# Designing a nanobody against a Eubacteriales N-acetyltransferase

The target is an N-acetyltransferase from Eubacteriales, possibly one domain of it.

Target sequence: MEWNVEENRLYSQEENGELIAEATFERKENGDININHVYVNPKMRGQSLADKTMKAMVDYLREEGCKATATCTYADSWFDKNKELCKDILSKYKEM

Starting nanobody, numbered sequentially along the chain: DVQLVESGGGLVQPGGSLRLSCAASGRSFSSSTMGWFRQAPGKEREFVVAIGPFGRTEDAVSLEGRFTISRDNAKNTVYLQINSLRPEDTAVYYCASSNRVGLSYEEKVKSGAYWGQGTLVTVSS

Structure prediction before any mutation:
């Protein structure tokens, strides 16, 4: 899957332009990135699309040298499950 | 759709400095990885330096830190500061932009990027 980033979203689309999945986020004043929503196209079966979206987001955070928090329930739970693998990009200022 | 316009090229003496500008139009500038490439006469285009949306930079190792990239998101502009100019720096300098993720900065601005028309830098010998 090809992932692209625009202002407040990381997303993947089919060749016809139909949205496959996205994570939206906001930049906090301290420079951390808060993930506030994860979307998966309901026409697409596959529990791995939300997981792939989070993995792409982690890759992007590492690529850019950013730390993350999550107000999105799915993203927050995902980080809890993957905490050891994501220690390098999880922000210690979660509640800011 | 992104349009990029380079400026600031010209004739300079060896040892001098020059600042190039790349003005971008488009709504995605603040999220783009921006890069500079150059092409000397008879040579292939080569990567110079790139900057990510959050300020991280990646430069070509061979250029010894003489090239500094910066961005001003309020002006939708990327700058290339060239110091200690040498005759071998004579080239057309191109600005590039990419929103792709999961590639090195060099690869993402090289592949699938939007490109400007270039600005010529000539360093007298």
């Amino acid at each position: 899957m090809e992932w692209n980033v625009e202002e407040n979203r990381l997303y993947s689309q089919e060749e016809n332009g139909e949205l496959i999945a996205e994570a939206t986020f906001e930049r906090k004043e301290n420079g951390d990135i808060n993930i506030n929503h994860v979307y998966v196209n309901p026409k697409m079966r596959g529990q791995s699309l939300a997981d792939k979206t989070m993995k792409a987001m982690v890759d992007y955070l590492r690529e850019e040298g950013c730390k993350a928090t999550a107000t999105c329930t799915y993203a927050d739970s995902w980080f809890d499950k993957n905490k050891e693998l994501c220690k390098d990009i999880l922000s210690k200022y979660k509640e800011m | 759709d992104v349009q990029l316009v380079e400026s600031g090229g010209g004739l300079v003496q060896p040892g001098g400095s020059l600042r190039l500008s790349c003005a971008a139009s488009g709504r995605s500038f603040s999220s783009s990885t921006m890069g500079w490439f150059r092409q000397a006469p008879g040579k292939e285009r080569e990567f110079v330096v790139a900057i990510g949306p959050f300020g991280r930079t990646e430069d070509a190792v061979s250029l010894e830190g003489r090239f500094t990239i910066s961005r001003d998101n309020a002006k939708n502009t990327v700058y290339l500061q060239i110091n200690s100019l040498r005759p071998e720096d004579t080239a057309v300098y191109y600005c590039a932009s990419s929103n792709r993720v999961g590639l090195s900065y060099e690869e993402k601005v090289k592949s699938g990027a939007y490109w400007g028309q270039g600005t010529l830098v000539t360093v007298s010998s």

Nothing here is measured: every structure and every change in binding is a model's prediction.

## T33I

What happens when isoleucine replaces threonine 33 in the nanobody's CDR1?

Result: Predicted affinity falls sharply. T33 only grazes the target's E64, and with isoleucine the model cannot place the nanobody reliably. A larger, wholly nonpolar side chain may fit badly beside that glutamate. The starting sequence remains the working design.

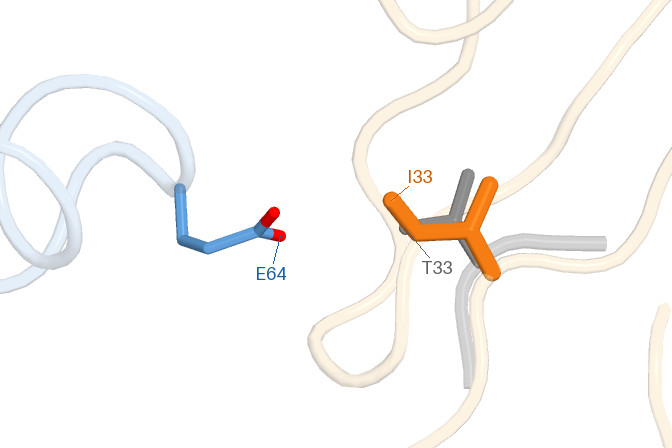
T33I beside target E64, with the old side chain in gray, the new one in orange and the target in blue. In every panel, a dashed line is a polar contact in that particular model; the text follows the consensus of the predictions, so the two can differ.

## G52H

How does histidine fare in place of glycine 52 in CDR2?

Result: This mutant's predicted affinity falls. G52 also sits at the edge of target E64, and the mutant has no dependable binding position. Glycine has no side chain, so a ring may simply lack room here. G52 stays.

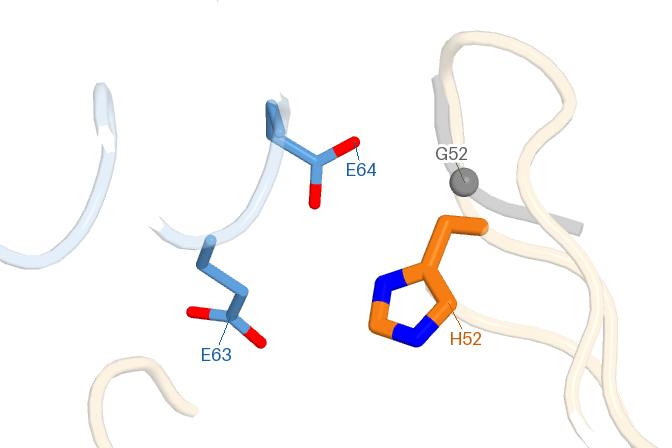
G52H with target E63 and E64.

## P53H + Y105K

What do a histidine in CDR2 and a lysine in CDR3 do together?

Result: Predicted affinity is essentially unchanged. P53 rests against target E64, whereas H53 hydrogen-bonds to target Y60 and, through its backbone, to E64. K105 bonds to the target's E63 backbone but gives up tyrosine's packing and hydrogen bond with E64.

Elsewhere, the nanobody's F54 gains a backbone bond to E64, while its R56 and N99 each lose a bond to the target backbone. Gains and losses seem to cancel, and neither mutation is kept.

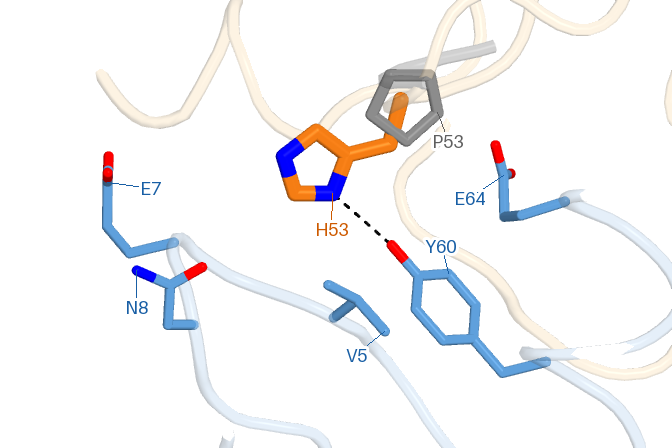
P53H among target V5, E7, N8, Y60 and E64.

## R56K + V101E

What about lysine at 56 in CDR2 with glutamate at 101 in CDR3?

Result: There is a steep fall in predicted affinity, and no trustworthy complex. In the working design, R56 hydrogen-bonds to the backbone of target helix residues R62 and E63. V101 pairs backbone to backbone with target W3 and nestles among W3, N4, V5, L10 and Y60.

Burying a charge in that largely hydrophobic pocket is probably costly, but lysine also offers fewer hydrogen-bond donors than arginine. Either could contribute, and both are dropped.

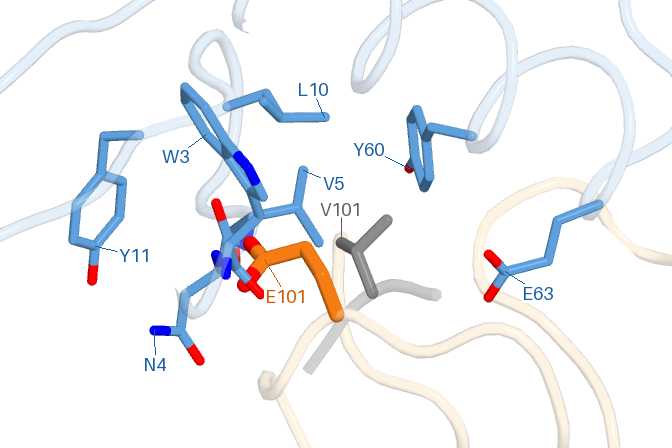
V101E laid onto the earlier design's pose, near target W3, N4, V5, L10 and Y60.

## F54D + V101W

How does aspartate at 54 in CDR2 combine with tryptophan at 101?

Result: Predicted affinity falls a long way, again without a reliable placement. F54 lies against target R27, I33, Y60, E64 and C66. Aspartate removes that broad aromatic surface and brings a negative charge near E64, while tryptophan may overfill the valine's pocket. Their effects cannot be separated, and the working design stands.

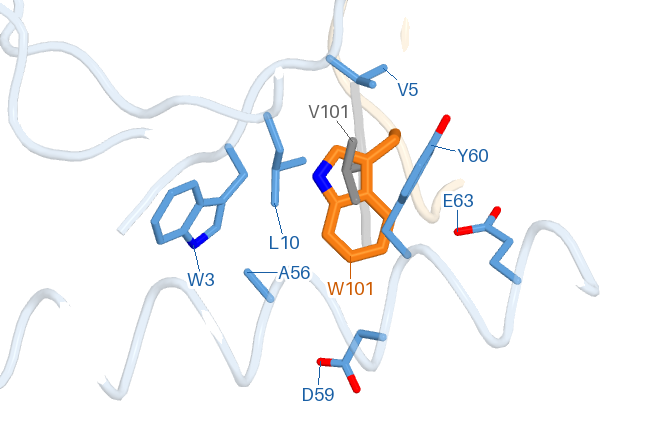
V101W near target W3, V5, L10 and Y60.

## R100N + G102R

What follows from moving an arginine two places along CDR3, leaving asparagine behind?

Result: The pair lowers predicted affinity and leaves the binding position uncertain. R100 packs against target E2 and forms a salt bridge with it, which neutral asparagine cannot do. G102 hydrogen-bonds through its backbone to target E63, and a long side chain could disturb that arrangement. Preserving the loop's charge is apparently not enough, so both mutations are discarded.

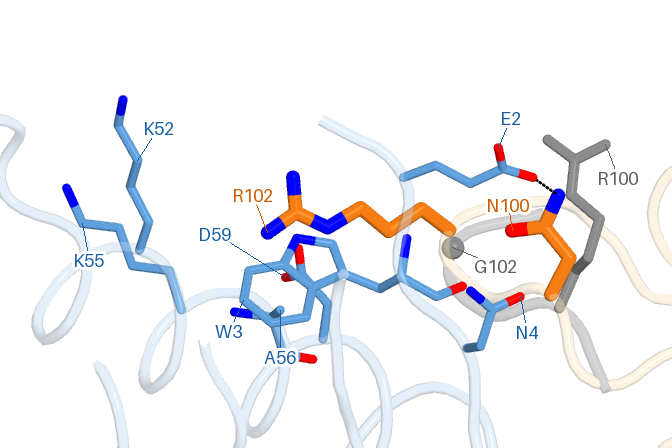
R100N + G102R near target E2, W3, N4 and D59.

## S31M

What does methionine do in place of serine 31 in CDR1?

Result: Predicted affinity rises. S31 touches target E6 and hydrogen-bonds to the backbone of E7. Methionine gives up that bond but stretches across E6, E7 and F25, and the extra nonpolar contact may account for the gain in this setting. S31M enters the working design.

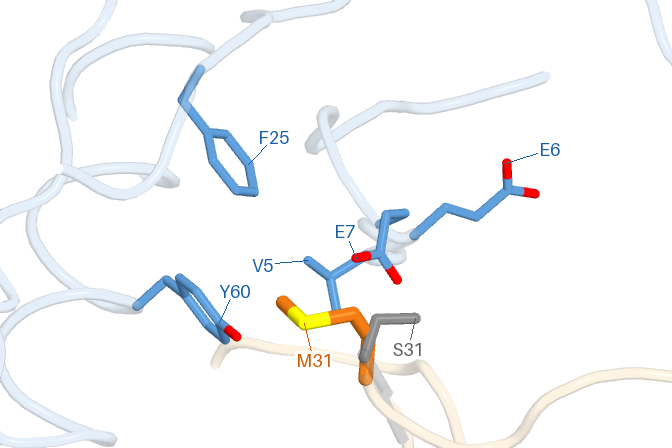
S31M with target E6, E7 and F25.

## K108R

Does it matter whether lysine or arginine supplies the charge at 108 in CDR3?

Result: With arginine, predicted affinity rises. Both residues form salt bridges with target E63 and E64, and the nanobody's V101 actually loses its touch on target L10. Arginine's broad, flat guanidinium group may meet the glutamates at a better angle, but the contacts alone do not explain the gain. K108R is carried forward.

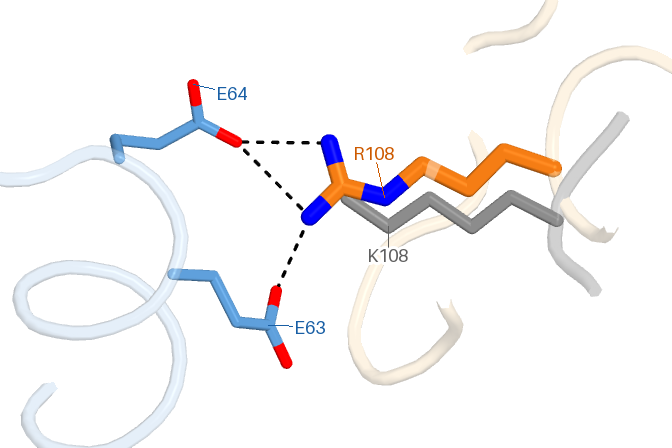
K108R with target E63 and E64.

## F54Y + E58K

What comes of adding a hydroxyl at 54 and reversing the charge at 58, both in CDR2?

Result: Together they raise predicted affinity. Y54 covers the same five target residues as phenylalanine. E58 has no lasting contact and K58 only brushes target E63, though a positive charge plausibly suits this acidic stretch of helix.

The nanobody's R56 and Y105 now lean on E63, while its G102 and R108 lose their bonds to that residue, and V101 regains target L10. This mutant cannot divide the credit, and both mutations join the working design.

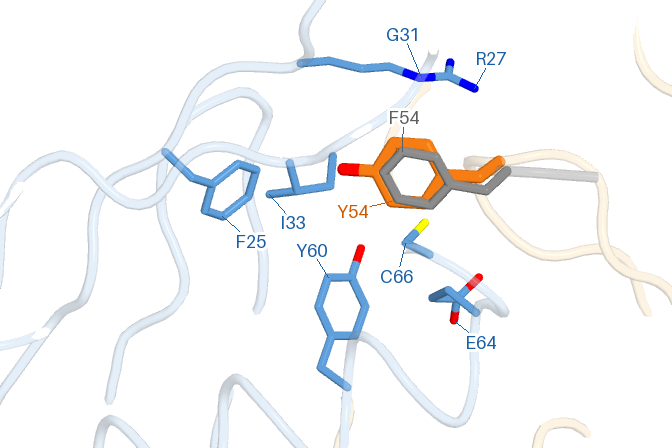
F54Y among target R27, I33, Y60, E64 and C66.

## M31S + Y54F

What if positions 31 and 54 both return to their starting residues?

Result: Predicted affinity falls. M31, which by now packs only against target E6, gives way to a serine that holds that contact and restores the bond to the E7 backbone. F54 touches the same residues as Y54, and V101 slips off target L10. These small shifts offer no clear explanation. The working design keeps M31 and Y54.

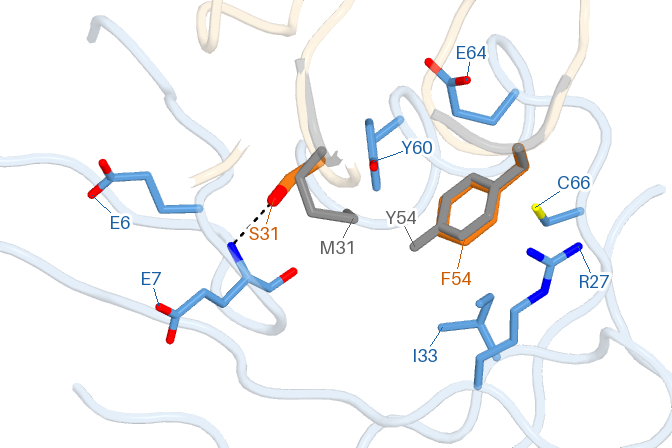
M31S + Y54F with target E6, E7, R27, I33, Y60, E64 and C66.

## M31S

What does serine at 31 do on its own?

Result: Predicted affinity holds about level, so M31 stays for now. S31 only skims target V5, E6 and E7, while the nanobody's S28 picks up contact with E6. Its R56 and V101 lose their packing against target E63 and L10, respectively.

Methionine's earlier advantage seems to depend on the surrounding sequence. Since this mutant differs from the previous one only at 54, the comparison also suggests that tyrosine is preferred there.

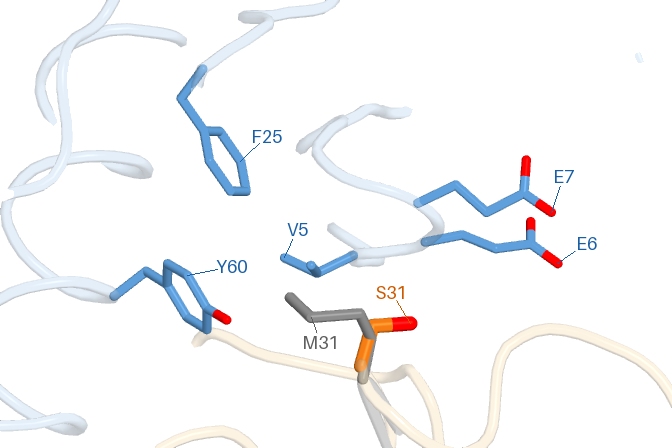
M31S near target V5, E6, E7 and F25.

## P53R

How does arginine fare in place of proline 53?

Result: The mutation brings a fall in predicted affinity. Where proline rests on target E64, R53 reaches to the target's strand, packing against E6 and hydrogen-bonding to the V5 and E6 backbone. Its own backbone bonds to E64, and the nanobody's Y105 gains a bond to the E63 backbone.

In exchange, the nanobody's N99 loses a bond to target V5, R56 loses packing on E63 and V101 loses L10. With M31 nearby, the arginine may be settling where it disturbs existing contacts. P53 is retained.

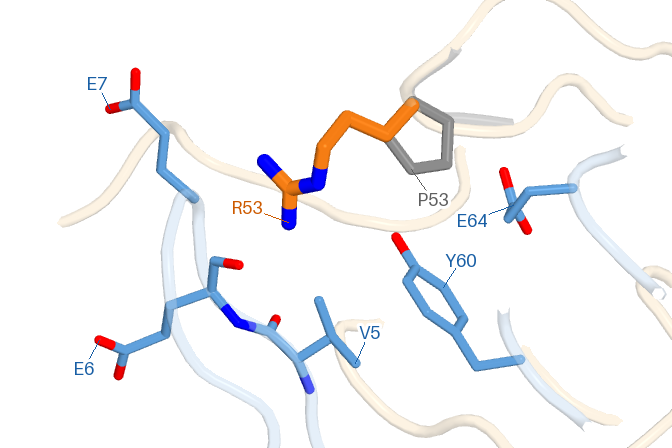
P53R with target V5, E6, E7, Y60 and E64.

## V101M

What happens when methionine takes position 101, with nothing else changed?

Result: Predicted affinity falls drastically, and the model finds no convincing complex. Methionine is hydrophobic too, so the pocket formed by target W3, N4, V5, L10 and Y60 seems to select for shape. Short, branched valine also favors the extended backbone used in pairing with W3. This fits both earlier mutants with larger residues at 101, and valine stays.

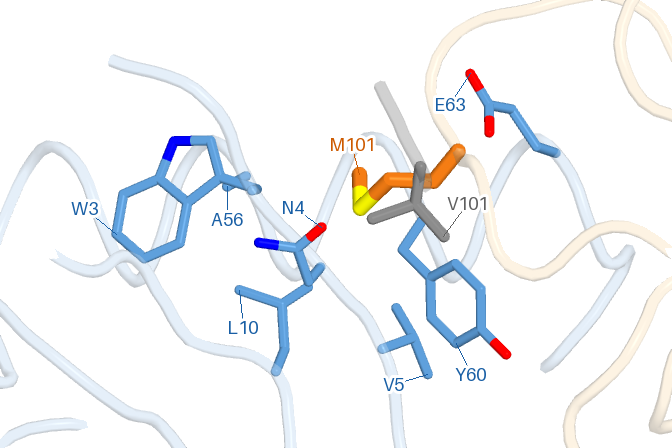
V101M among target W3, N4, V5, L10 and Y60.

## M31S + R100K

What does serine at 31 do alongside lysine at 100?

Result: Predicted affinity falls for this pair. S31 still packs against target E6, but K100 merely grazes target E2, W3 and N4, losing arginine's salt bridge with E2. New contacts from the nanobody's R27 and N99 to E6 apparently do not compensate, and V101 loses target L10.

Because M31S alone is about neutral, R100K is the likely cause. Neither mutation is kept.

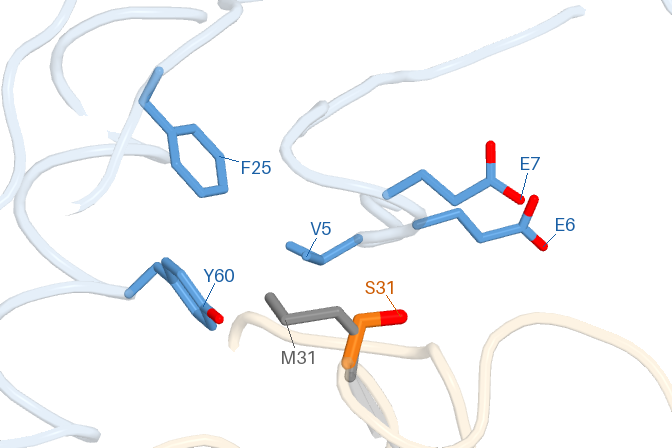
M31S near target V5, E6, E7 and F25.

## M31S + P53R

How do serine at 31 and arginine at 53 behave in combination?

Result: Predicted affinity rises, although M31S alone changes little and P53R alone lowers it. S31 packs against target E6, and both S31 and R53 hydrogen-bond to the backbone of target E7. The nanobody's Y105 gains a bond to the target's E63 backbone, while its Y54 loses packing on Y60, R56 loses packing on E63 and N99 loses one bond to V5.

Beside methionine, R53 bonds to V5 and E6 instead. The smaller serine may therefore open a better position for it. Both mutations enter the working design.

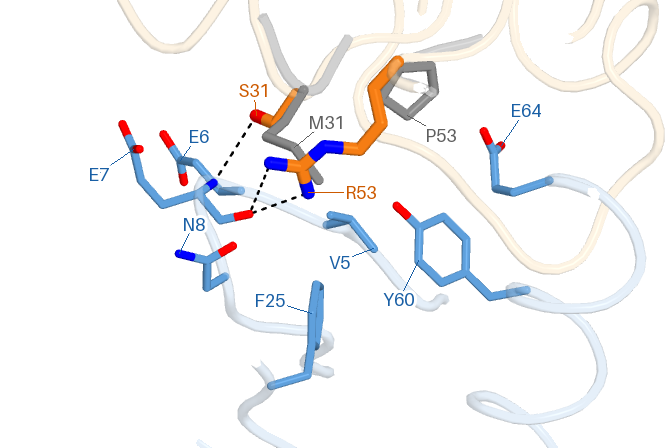
M31S + P53R with target V5, E6, E7, N8 and E64.

## L103V + Y105F

What is the effect of trimming two CDR3 side chains?

Result: Predicted affinity hardly moves. Leucine and valine at 103 both make only glancing contact with target E63. F105 keeps the ring against target E63 and E64 but loses tyrosine's hydrogen bonds to them, suggesting that packing does much of the work here. The working design is left as it is.

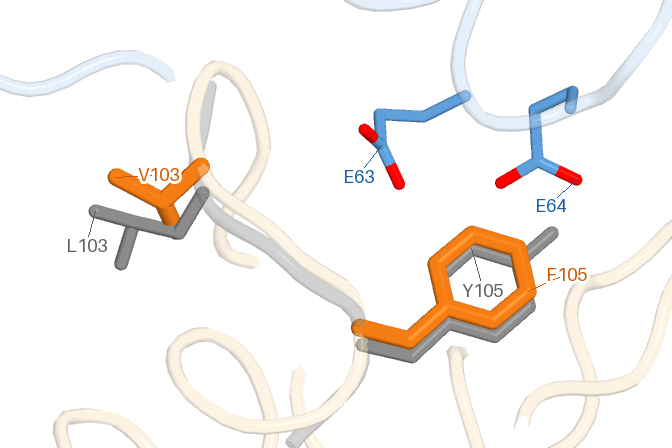
L103V + Y105F with target E63 and E64.

## L103R

What does a positive charge do at 103 in CDR3?

Result: Arginine here lowers predicted affinity. Like leucine, it scarcely reaches target E63, and it forms no salt bridge. The nanobody's N99 regains a bond to the target's V5 backbone and its R108 packs against target Y60, so the contacts do not account for the fall. L103 stays.

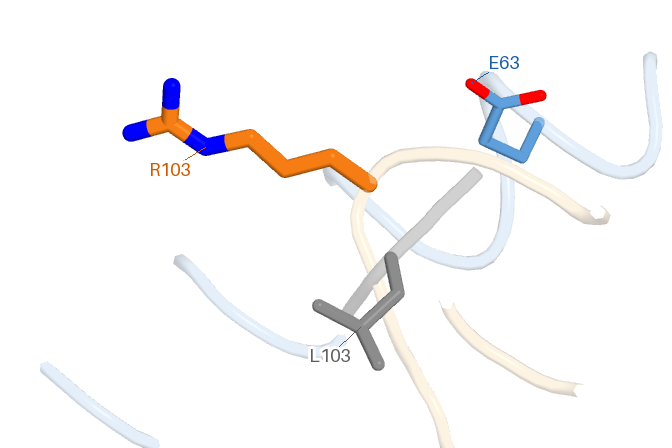
L103R beside target E63.

## The final design

The best design overall is the M31S + P53R mutant. It differs from the start by P53R + F54Y + E58K + K108R, with position 31 back at serine. Its predicted affinity is far higher than the starting nanobody's, and its interface is modelled with confidence.

Final sequence: DVQLVESGGGLVQPGGSLRLSCAASGRSFSSSTMGWFRQAPGKEREFVVAIGRYGRTKDAVSLEGRFTISRDNAKNTVYLQINSLRPEDTAVYYCASSNRVGLSYEERVKSGAYWGQGTLVTVSS

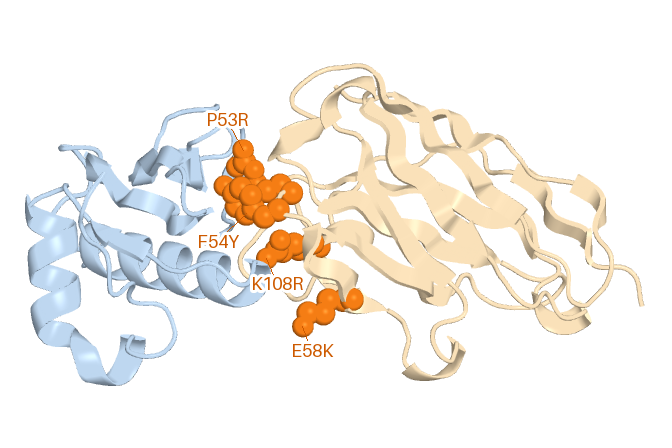
The final complex, with the target in pale blue, the nanobody in pale orange and the side chains that differ from the start as orange spheres.

## What this target wants from a binder

The predictions favor a CDR3 that pairs with the target's backbone, N99 with target V5 and V101 with target W3. Position 101 calls for a compact hydrophobic side chain, and valine is the only one tried that preserves the modelled complex. Next door, arginine at 100 is preferred to lysine for reaching target E2.

Position 54 suits an aromatic ring, preferably tyrosine, against target R27, I33, E64 and C66. On the helix carrying target E63 and E64, the favored partners are R56 for backbone hydrogen bonds, an aromatic ring at 105 and arginine at 108 for a salt bridge. K58 may help, but is never tested alone.

At target E6 and E7, the predictions favor S31 and R53 as a pair, with the nanobody's R27 bridging to E6. They argue against combining R53 with M31, enlarging positions 33, 52 or 101, and placing arginine at 103. Positive charge seems to pay off on this acidic surface only where the side chain fits and finds a partner.